Mutating a minibinder against a STAS domain-containing protein

The starting design was a 93-residue minibinder that laid its fourth and fifth helices against a STAS domain-containing protein from Paenibacillaceae. All structures and outcomes described here were computed rather than measured.

Target sequence: MSQHPYTIEVDQVIKTVHMAVNGVFSQEEYDSFVKDYIAKTSSIQASNFTLRVDCTQMALLGPGEVEKLKGSFARYKETGFAKIIFVISLQQTIIKMQLGRVAREAGLNNVDIVVQ

Starting design: PSDEEVAREIIRKLEEVLKKAEGLKWEEIEELVSESEVREAIKEVFGKDADEVFERFLNSLRKLVEKFGPKLSREFKDDLVDFLVEERRLRRQ

The two are predicted to dock like this:
Amino acid sequence: MSQHPYTIEVDQVIKTVHMAVNGVFSQEEYDSFVKDYIAKTSSIQASNFTLRVDCTQMALLGPGEVEKLKGSFARYKETGFAKIIFVISLQQTIIKMQLGRVAREAGLNNVDIVVQ
Amino acid sequence: PSDEEVAREIIRKLEEVLKKAEGLKWEEIEELVSESEVREAIKEVFGKDADEVFERFLNSLRKLVEKFGPKLSREFKDDLVDFLVEERRLRRQ
Repeated sequence: MSQHPYTIEVDQVIKTVHMAVNGVFSQEEYDSFVKDYIAKTSSIQASNFTLRVDCTQMALLGPGEVEKLKGSFARYKETGFAKIIFVISLQQTIIKMQLGRVAREAGLNNVDIVVQ
Repeated sequence: PSDEEVAREIIRKLEEVLKKAEGLKWEEIEELVSESEVREAIKEVFGKDADEVFERFLNSLRKLVEKFGPKLSREFKDDLVDFLVEERRLRRQ
């Protein structure tokens, strides 16, 4: 079974967009992710939703990949979620710092980074 | 000095050590860092917690070096600074 690079699932009952990011995206995977994200978030009132991003399988990002992350975080900000939760493992110390820095640089508010 | 200034001095020392790291495998780099002023600076800053902080620091550094090489980008150096600042904050509580 091949590992899909991401999942995005809208849960209307608990008002949560569940997202998972696996590994590092190729350009084609990134383009697919952006299209899917837009399609799925265009049908909700995001101000009533939490975005929950499971980063536990995310690979450590180099500078070029961090730039794509900044683009995604800007997109999350424009969408206007009530709350954003990034989920990491305890061992992902540098990824935690990457996420925190990029969120601050993007002006992304109402962000929690949690360890599970 | 502030937590950030202290952390940046540690990372400046690390950068000096990593100049000697070109072509070395991780085990050799780990030995260089463990025998360096970086280890001593962490002991001075973290006291009784130094061994735990240094172990976590080395684990983080290994992941960066193995994937991207020992010539760390400015962004990765900033991430290590943030790590050390956070370690100091948590251990003051």

On binder helix 4, S60 and L64 rested against target I94, and F68 against target loop residues L60 and G62. Binder K63 and K67 formed hydrogen bonds to the target backbone at Q91 and L60, respectively. Helix 5 lay along a target helix: binder D79, D82 and F83 surrounded target M97, while binder D79, D82 and E86 formed salt bridges with target R101, R104 and K96, respectively.

Where K67F was made, on helix 4, predicted affinity fell sharply. The lysine had donated a hydrogen bond to the backbone of target L60, which a phenylalanine side chain cannot do. That loss may have been responsible, but the variant could not be placed reliably on the target, so its contacts were unknown. K67 was kept.

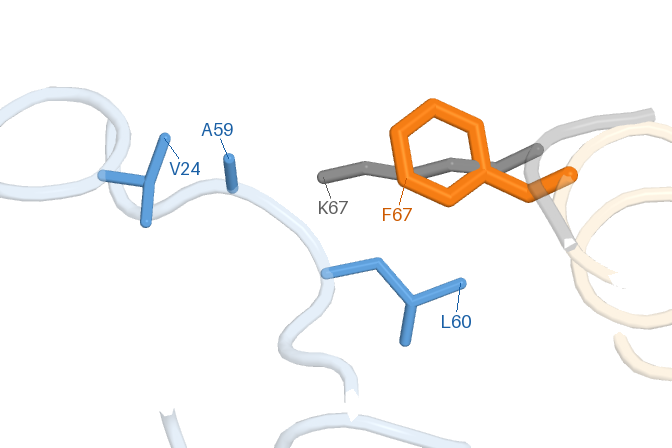
K67F beside target V24, A59 and L60, with the old side chain in gray, the new one in orange and target residues in blue. Throughout, dashed lines are the polar contacts of just the one model drawn; the text follows the consensus of the predictions, so the two can differ.

When D79F was tested on helix 5, its predicted binding came out far behind that of the starting design. The aspartate had touched target I94 and M97 and paired with R101. Phenylalanine removed the charge needed for that pairing, but no trustworthy binding arrangement emerged to show what the ring did instead. The mutation was dropped.

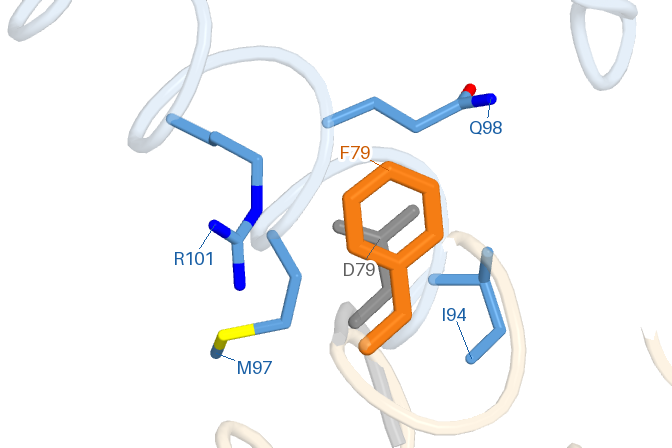
D79F beside target I94, M97, Q98 and R101.

D79Y, according to the prediction, left the binder holding the target more tightly. Tyrosine gave up the salt bridge but lay against target I94, M97, Q98 and R101, and the gain came even though binder R8 now sat near the like-charged R101. Broader packing probably helped. Since phenylalanine had fared so poorly, the hydroxyl also seemed to matter, perhaps by suiting the ring to a partly polar site. This variant became the best design so far.

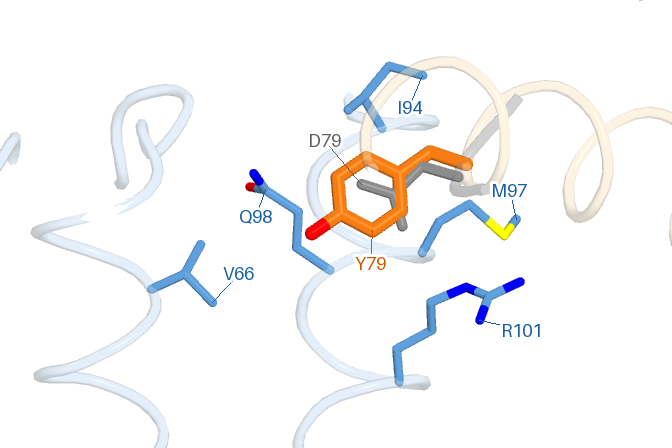
D79Y beside target V66, I94, M97, Q98 and R101.

Introducing D78W, one position earlier on helix 5, gave no real shift in predicted binding. Aspartate and tryptophan both leaned on target R101, so the large ring found no new partner. The close approach of binder R8 to that arginine disappeared without evident benefit, and the mutation was not carried forward.

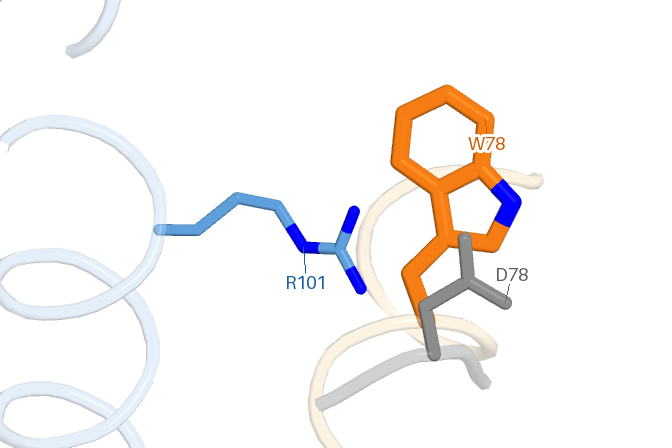
D78W beside target R101.

Next to the best design so far, the K63A/D78G variant was predicted to bind better. On helix 4, alanine lost the hydrogen bond to target Q91 and only grazed target L60. On helix 5, glycine kept little of the aspartate's contact with target R101. Binder R8 no longer lay near R101, but that had also happened with D78W. The contacts therefore did not explain the gain, and neither mutation could be credited alone. Both were carried forward with D79Y.

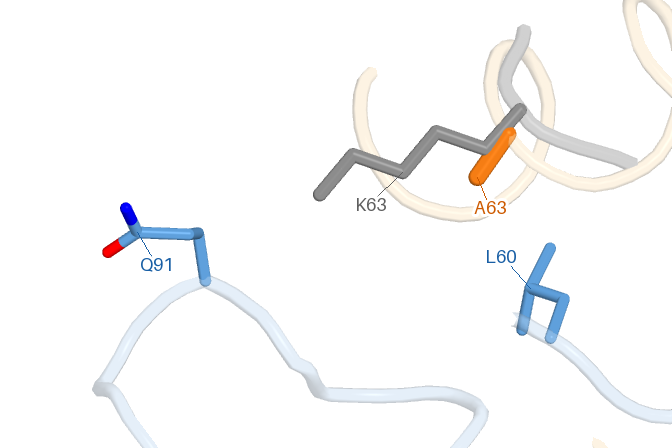
K63A beside target L60 and Q91.

Benchmarked against that new best design, the G78P/E86W variant ranked lower for predicted binding. Proline, like glycine, hardly reached target R101, while tryptophan exchanged the salt bridge to target K96 for packing against K96 and M97. Either the lost charge pair or the strain of a proline in helix 5 could have been responsible. Neither mutation was kept.

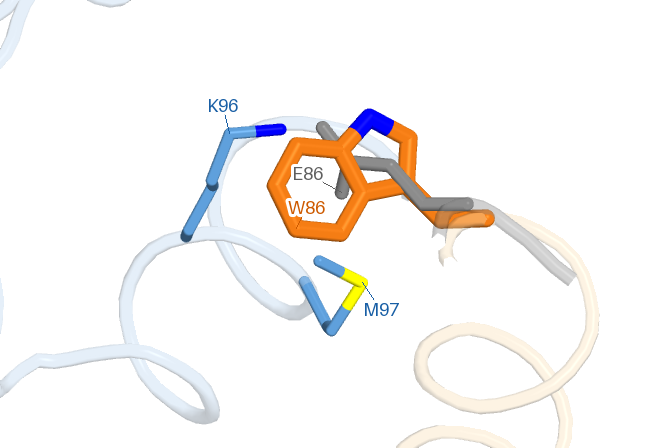
E86W beside target K96 and M97.

Where E86M was made alone, modelled affinity dropped. Methionine settled against target M97 and left target K96 without its salt bridge. This single mutation suggested that a negative charge at binder position 86 was worth more than added hydrophobic contact, and the glutamate stayed.

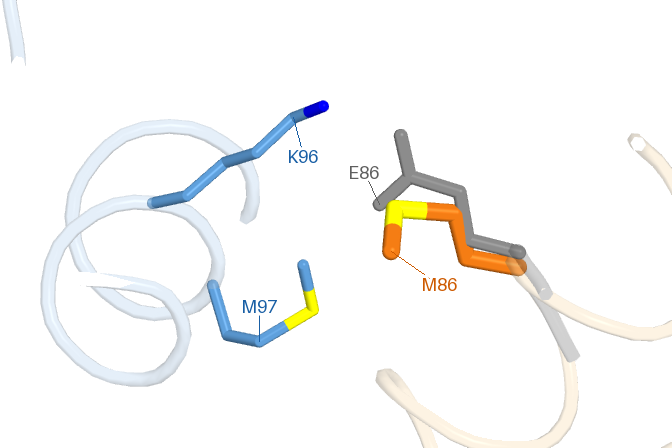
E86M beside target K96 and M97.

When R56L was tested on helix 4, it came out behind the best design so far in predicted binding. Arginine and leucine both merely brushed target L90 and T93, and binder S60 even gained a hydrogen bond to T93. These contacts offered no explanation for the decline. R56 was retained.

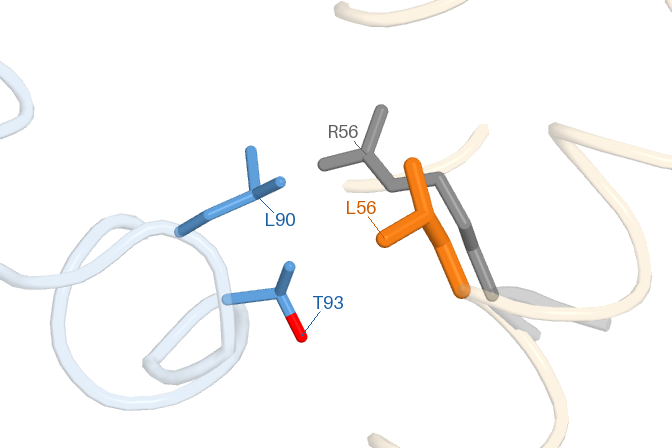
R56L beside target L90 and T93.

A63Q, on helix 4, was predicted to leave the binder gripping the target more tightly. Alanine had made almost no contact, whereas glutamine restored the hydrogen bond to the backbone of target Q91 and also lay against target I94. Binder S60 gained a hydrogen bond to target T93 as well. A long, neutral side chain with an amide tip seemed well suited to reaching the loop backbone past a hydrophobic neighbour. The best design so far now carried Q63, G78 and Y79.

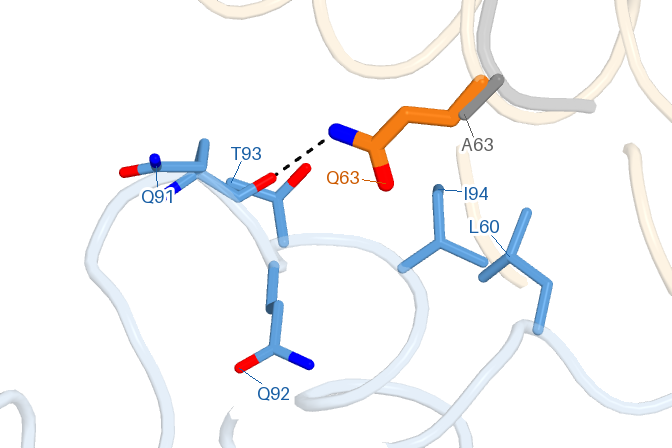
A63Q beside target L60, Q91, Q92, T93 and I94.

Introducing K67I brought a large decline in predicted binding. Isoleucine still pressed against target L60, as lysine had, but could not form the hydrogen bond to its backbone. Hydrophobic contact alone was apparently a poor way to hold this loop, and the variant was discarded.

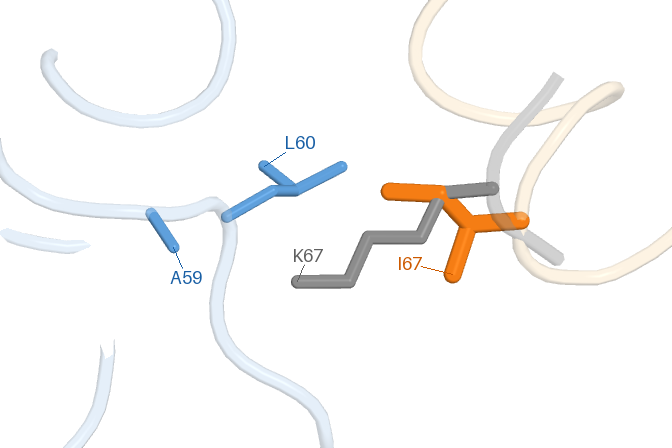
K67I beside target A59 and L60.

Next to the best design so far, the E75S variant was expected to bind about equally well. The glutamate, on helix 5, had only skimmed target P63, V66 and R101, and the shorter serine made no lasting contact. There seemed to be little to lose at this edge of the interface. The mutation was not adopted.

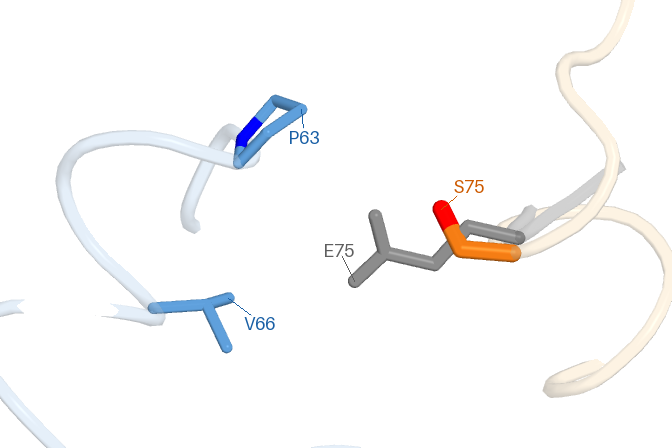
E75S beside target P63 and V66.

Benchmarked against the best design so far, the K67Q variant ranked lower for computed binding. Glutamine can donate hydrogen bonds, but here it made none to the backbone of target L60 and scarcely met that residue. Together with the phenylalanine and isoleucine results, this implied that the site favored both the reach and the charged amino group of lysine, which was again kept.

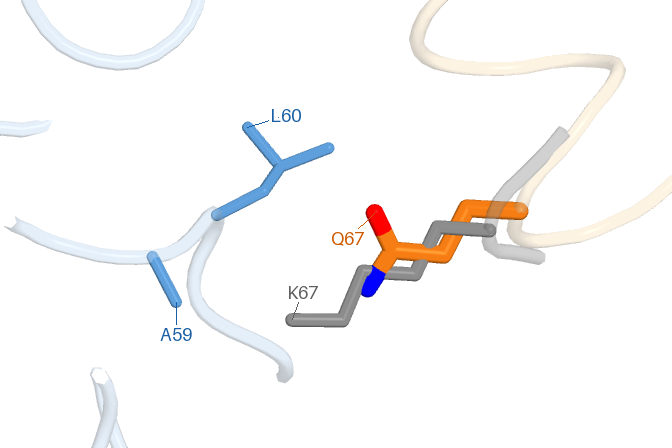
K67Q beside target A59 and L60.

Where Y79W was made, predicted affinity fell. Tryptophan kept the contacts with target M97 and Q98 and reached V66, but lost those with I94 and R101. Additional packing of binder F76 against target P63, and of binder F83 against target M97, did not compensate. The larger ring probably fitted the target helix less well, and tyrosine remained.

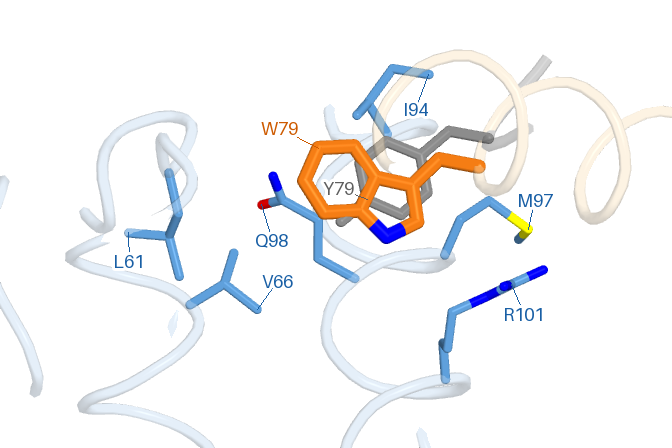
Y79W beside target L61, V66, I94, M97, Q98 and R101.

When S60M was tested on helix 4, it came out far behind the best design so far in the predictions. Serine had formed a hydrogen bond to target T93 and touched I94. Methionine lay against both without that bond, and the salt bridge between binder E86 and target K96 was also lost. An effect on the other binder helix suggested that the longer side chain had wedged the partners out of position. The mutation was rejected.

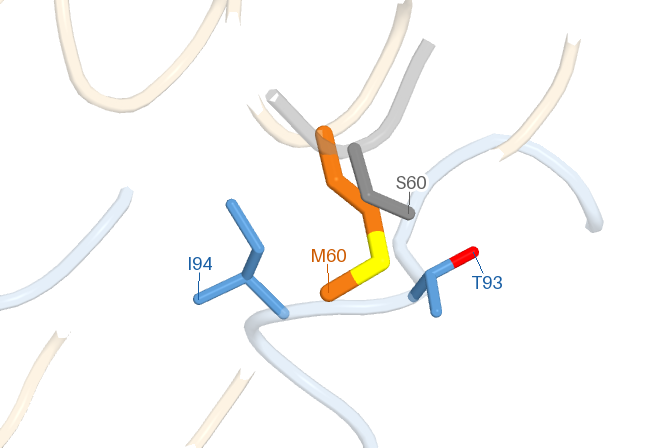
S60M beside target T93 and I94.

Y79S, as modelled, left the binder holding the target far less tightly. Serine reached only target I94, giving up M97, Q98 and R101. Binder E75 and F76 picked up contacts with target V66 and L61, respectively, but the hydrogen bond from binder S60 and the salt bridge from binder E86 both disappeared. Tyrosine thus appeared to help seat the wider interface, and it was retained.

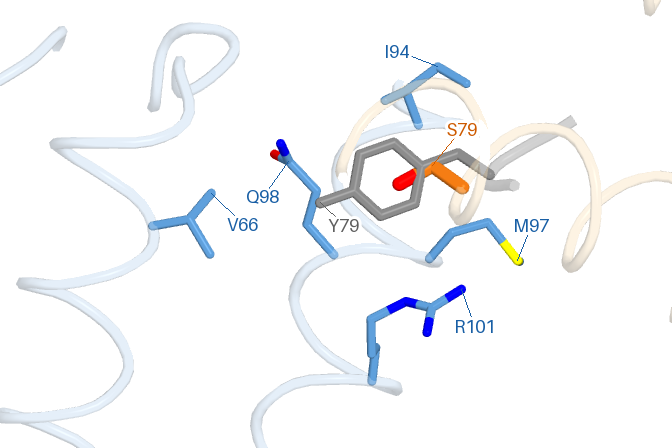
Y79S beside target V66, I94, M97, Q98 and R101.

Introducing D82Y/E86F on helix 5 produced a steep decline in predicted binding. In the best design so far, D82 touched target M97 and paired with R101, while E86 paired with target K96. With both acids replaced by aromatic residues, no dependable model of the complex was obtained. Losing two negative charges opposite a basic surface was a plausible cause, although the share of each mutation was unknown. Both acids were kept.

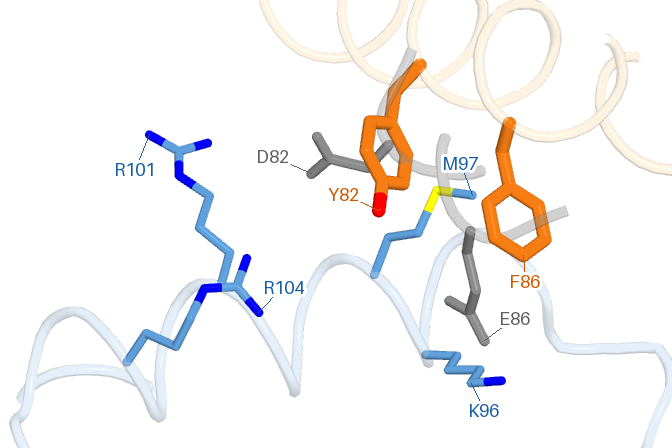
D82Y/E86F beside target K96, M97, R101 and R104.

Next to the best design so far, the E75Q variant was predicted to bind about as well. Glutamine preserved the faint contacts with target P63 and V66 and lost the one with R101. As with serine, removing the charge here seemed to matter little, and E75 was left in place.

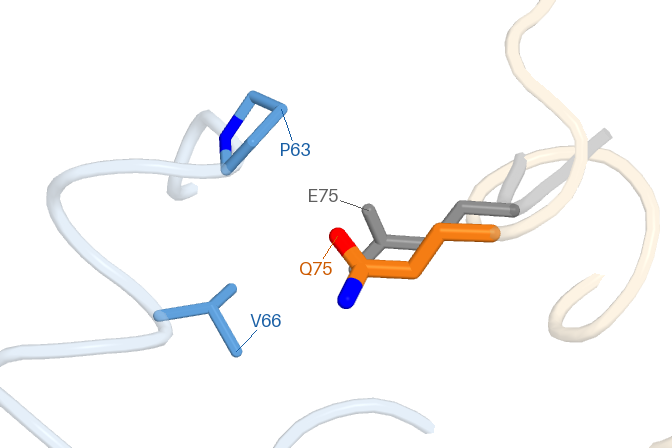
E75Q beside target P63 and V66.

Benchmarked against the best design so far, the S60G variant ranked higher for predicted binding. Glycine gave up serine's hydrogen bond to target T93 and made only light contact with T93 and I94. However, neighbouring binder N59 now formed a hydrogen bond to T93, and binder F83 gained contact with target M97. Considered alongside S60M, this suggested that space was tight and that removing the side chain let other residues settle more favorably. The mutation was kept.

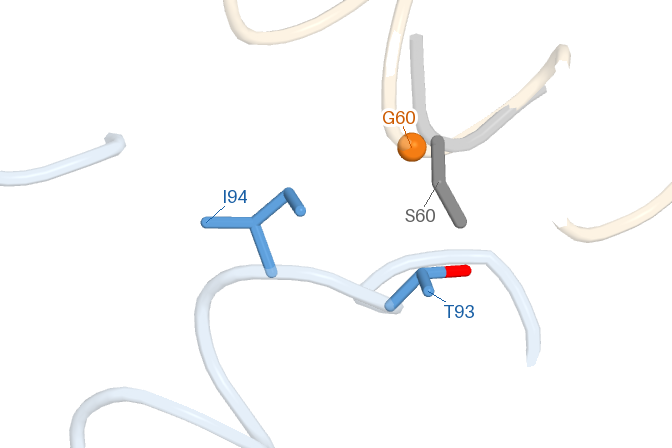
S60G beside target T93 and I94.

The best design overall carried S60G/K63Q/D78G/D79Y relative to the start. It ranked far above the starting design for predicted binding, and its interface was modelled with confidence.

Final design: PSDEEVAREIIRKLEEVLKKAEGLKWEEIEELVSESEVREAIKEVFGKDADEVFERFLNGLRQLVEKFGPKLSREFKGYLVDFLVEERRLRRQ

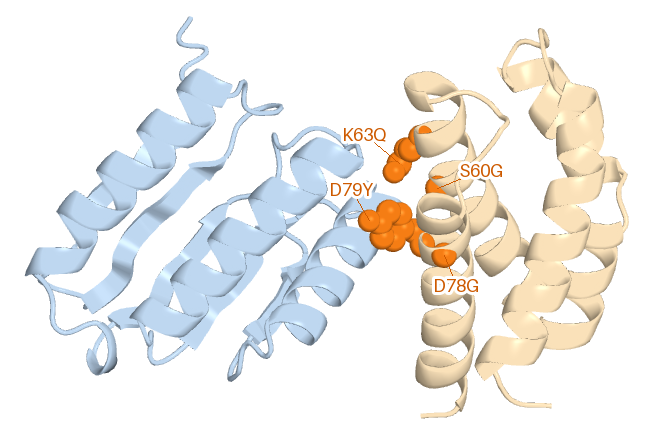
The whole final complex, with the target in pale blue, the binder in pale orange and the side chains that differ from the start as orange spheres.

Taken together, the predictions favored a binder that covered target I94 and M97 and supplied polar partners around them. On binder helix 4, this meant lysine at 67 and glutamine at 63 to reach the target backbone at L60 and Q91, and glycine at 60, with N59 bonding to target T93. The hydrophobic binder residues L64, F68 and F83 supplied further packing, although they were never varied.

On binder helix 5, the predictions favored tyrosine at 79, spanning target I94, M97, Q98 and R101, and acidic residues facing the target's positive charges: D82 opposite R101 and R104, and E86 opposite K96. Binder G78 bonded to target R101 through its backbone in the final model, though its contribution was never isolated, and position 75 tolerated both polar replacements tried. The changes to avoid, as predicted, were replacing K67, adding bulk at 60, placing leucine at 56, using phenylalanine, tryptophan or serine at 79, and trading the acidic partner of target K96 for a hydrophobic side chain.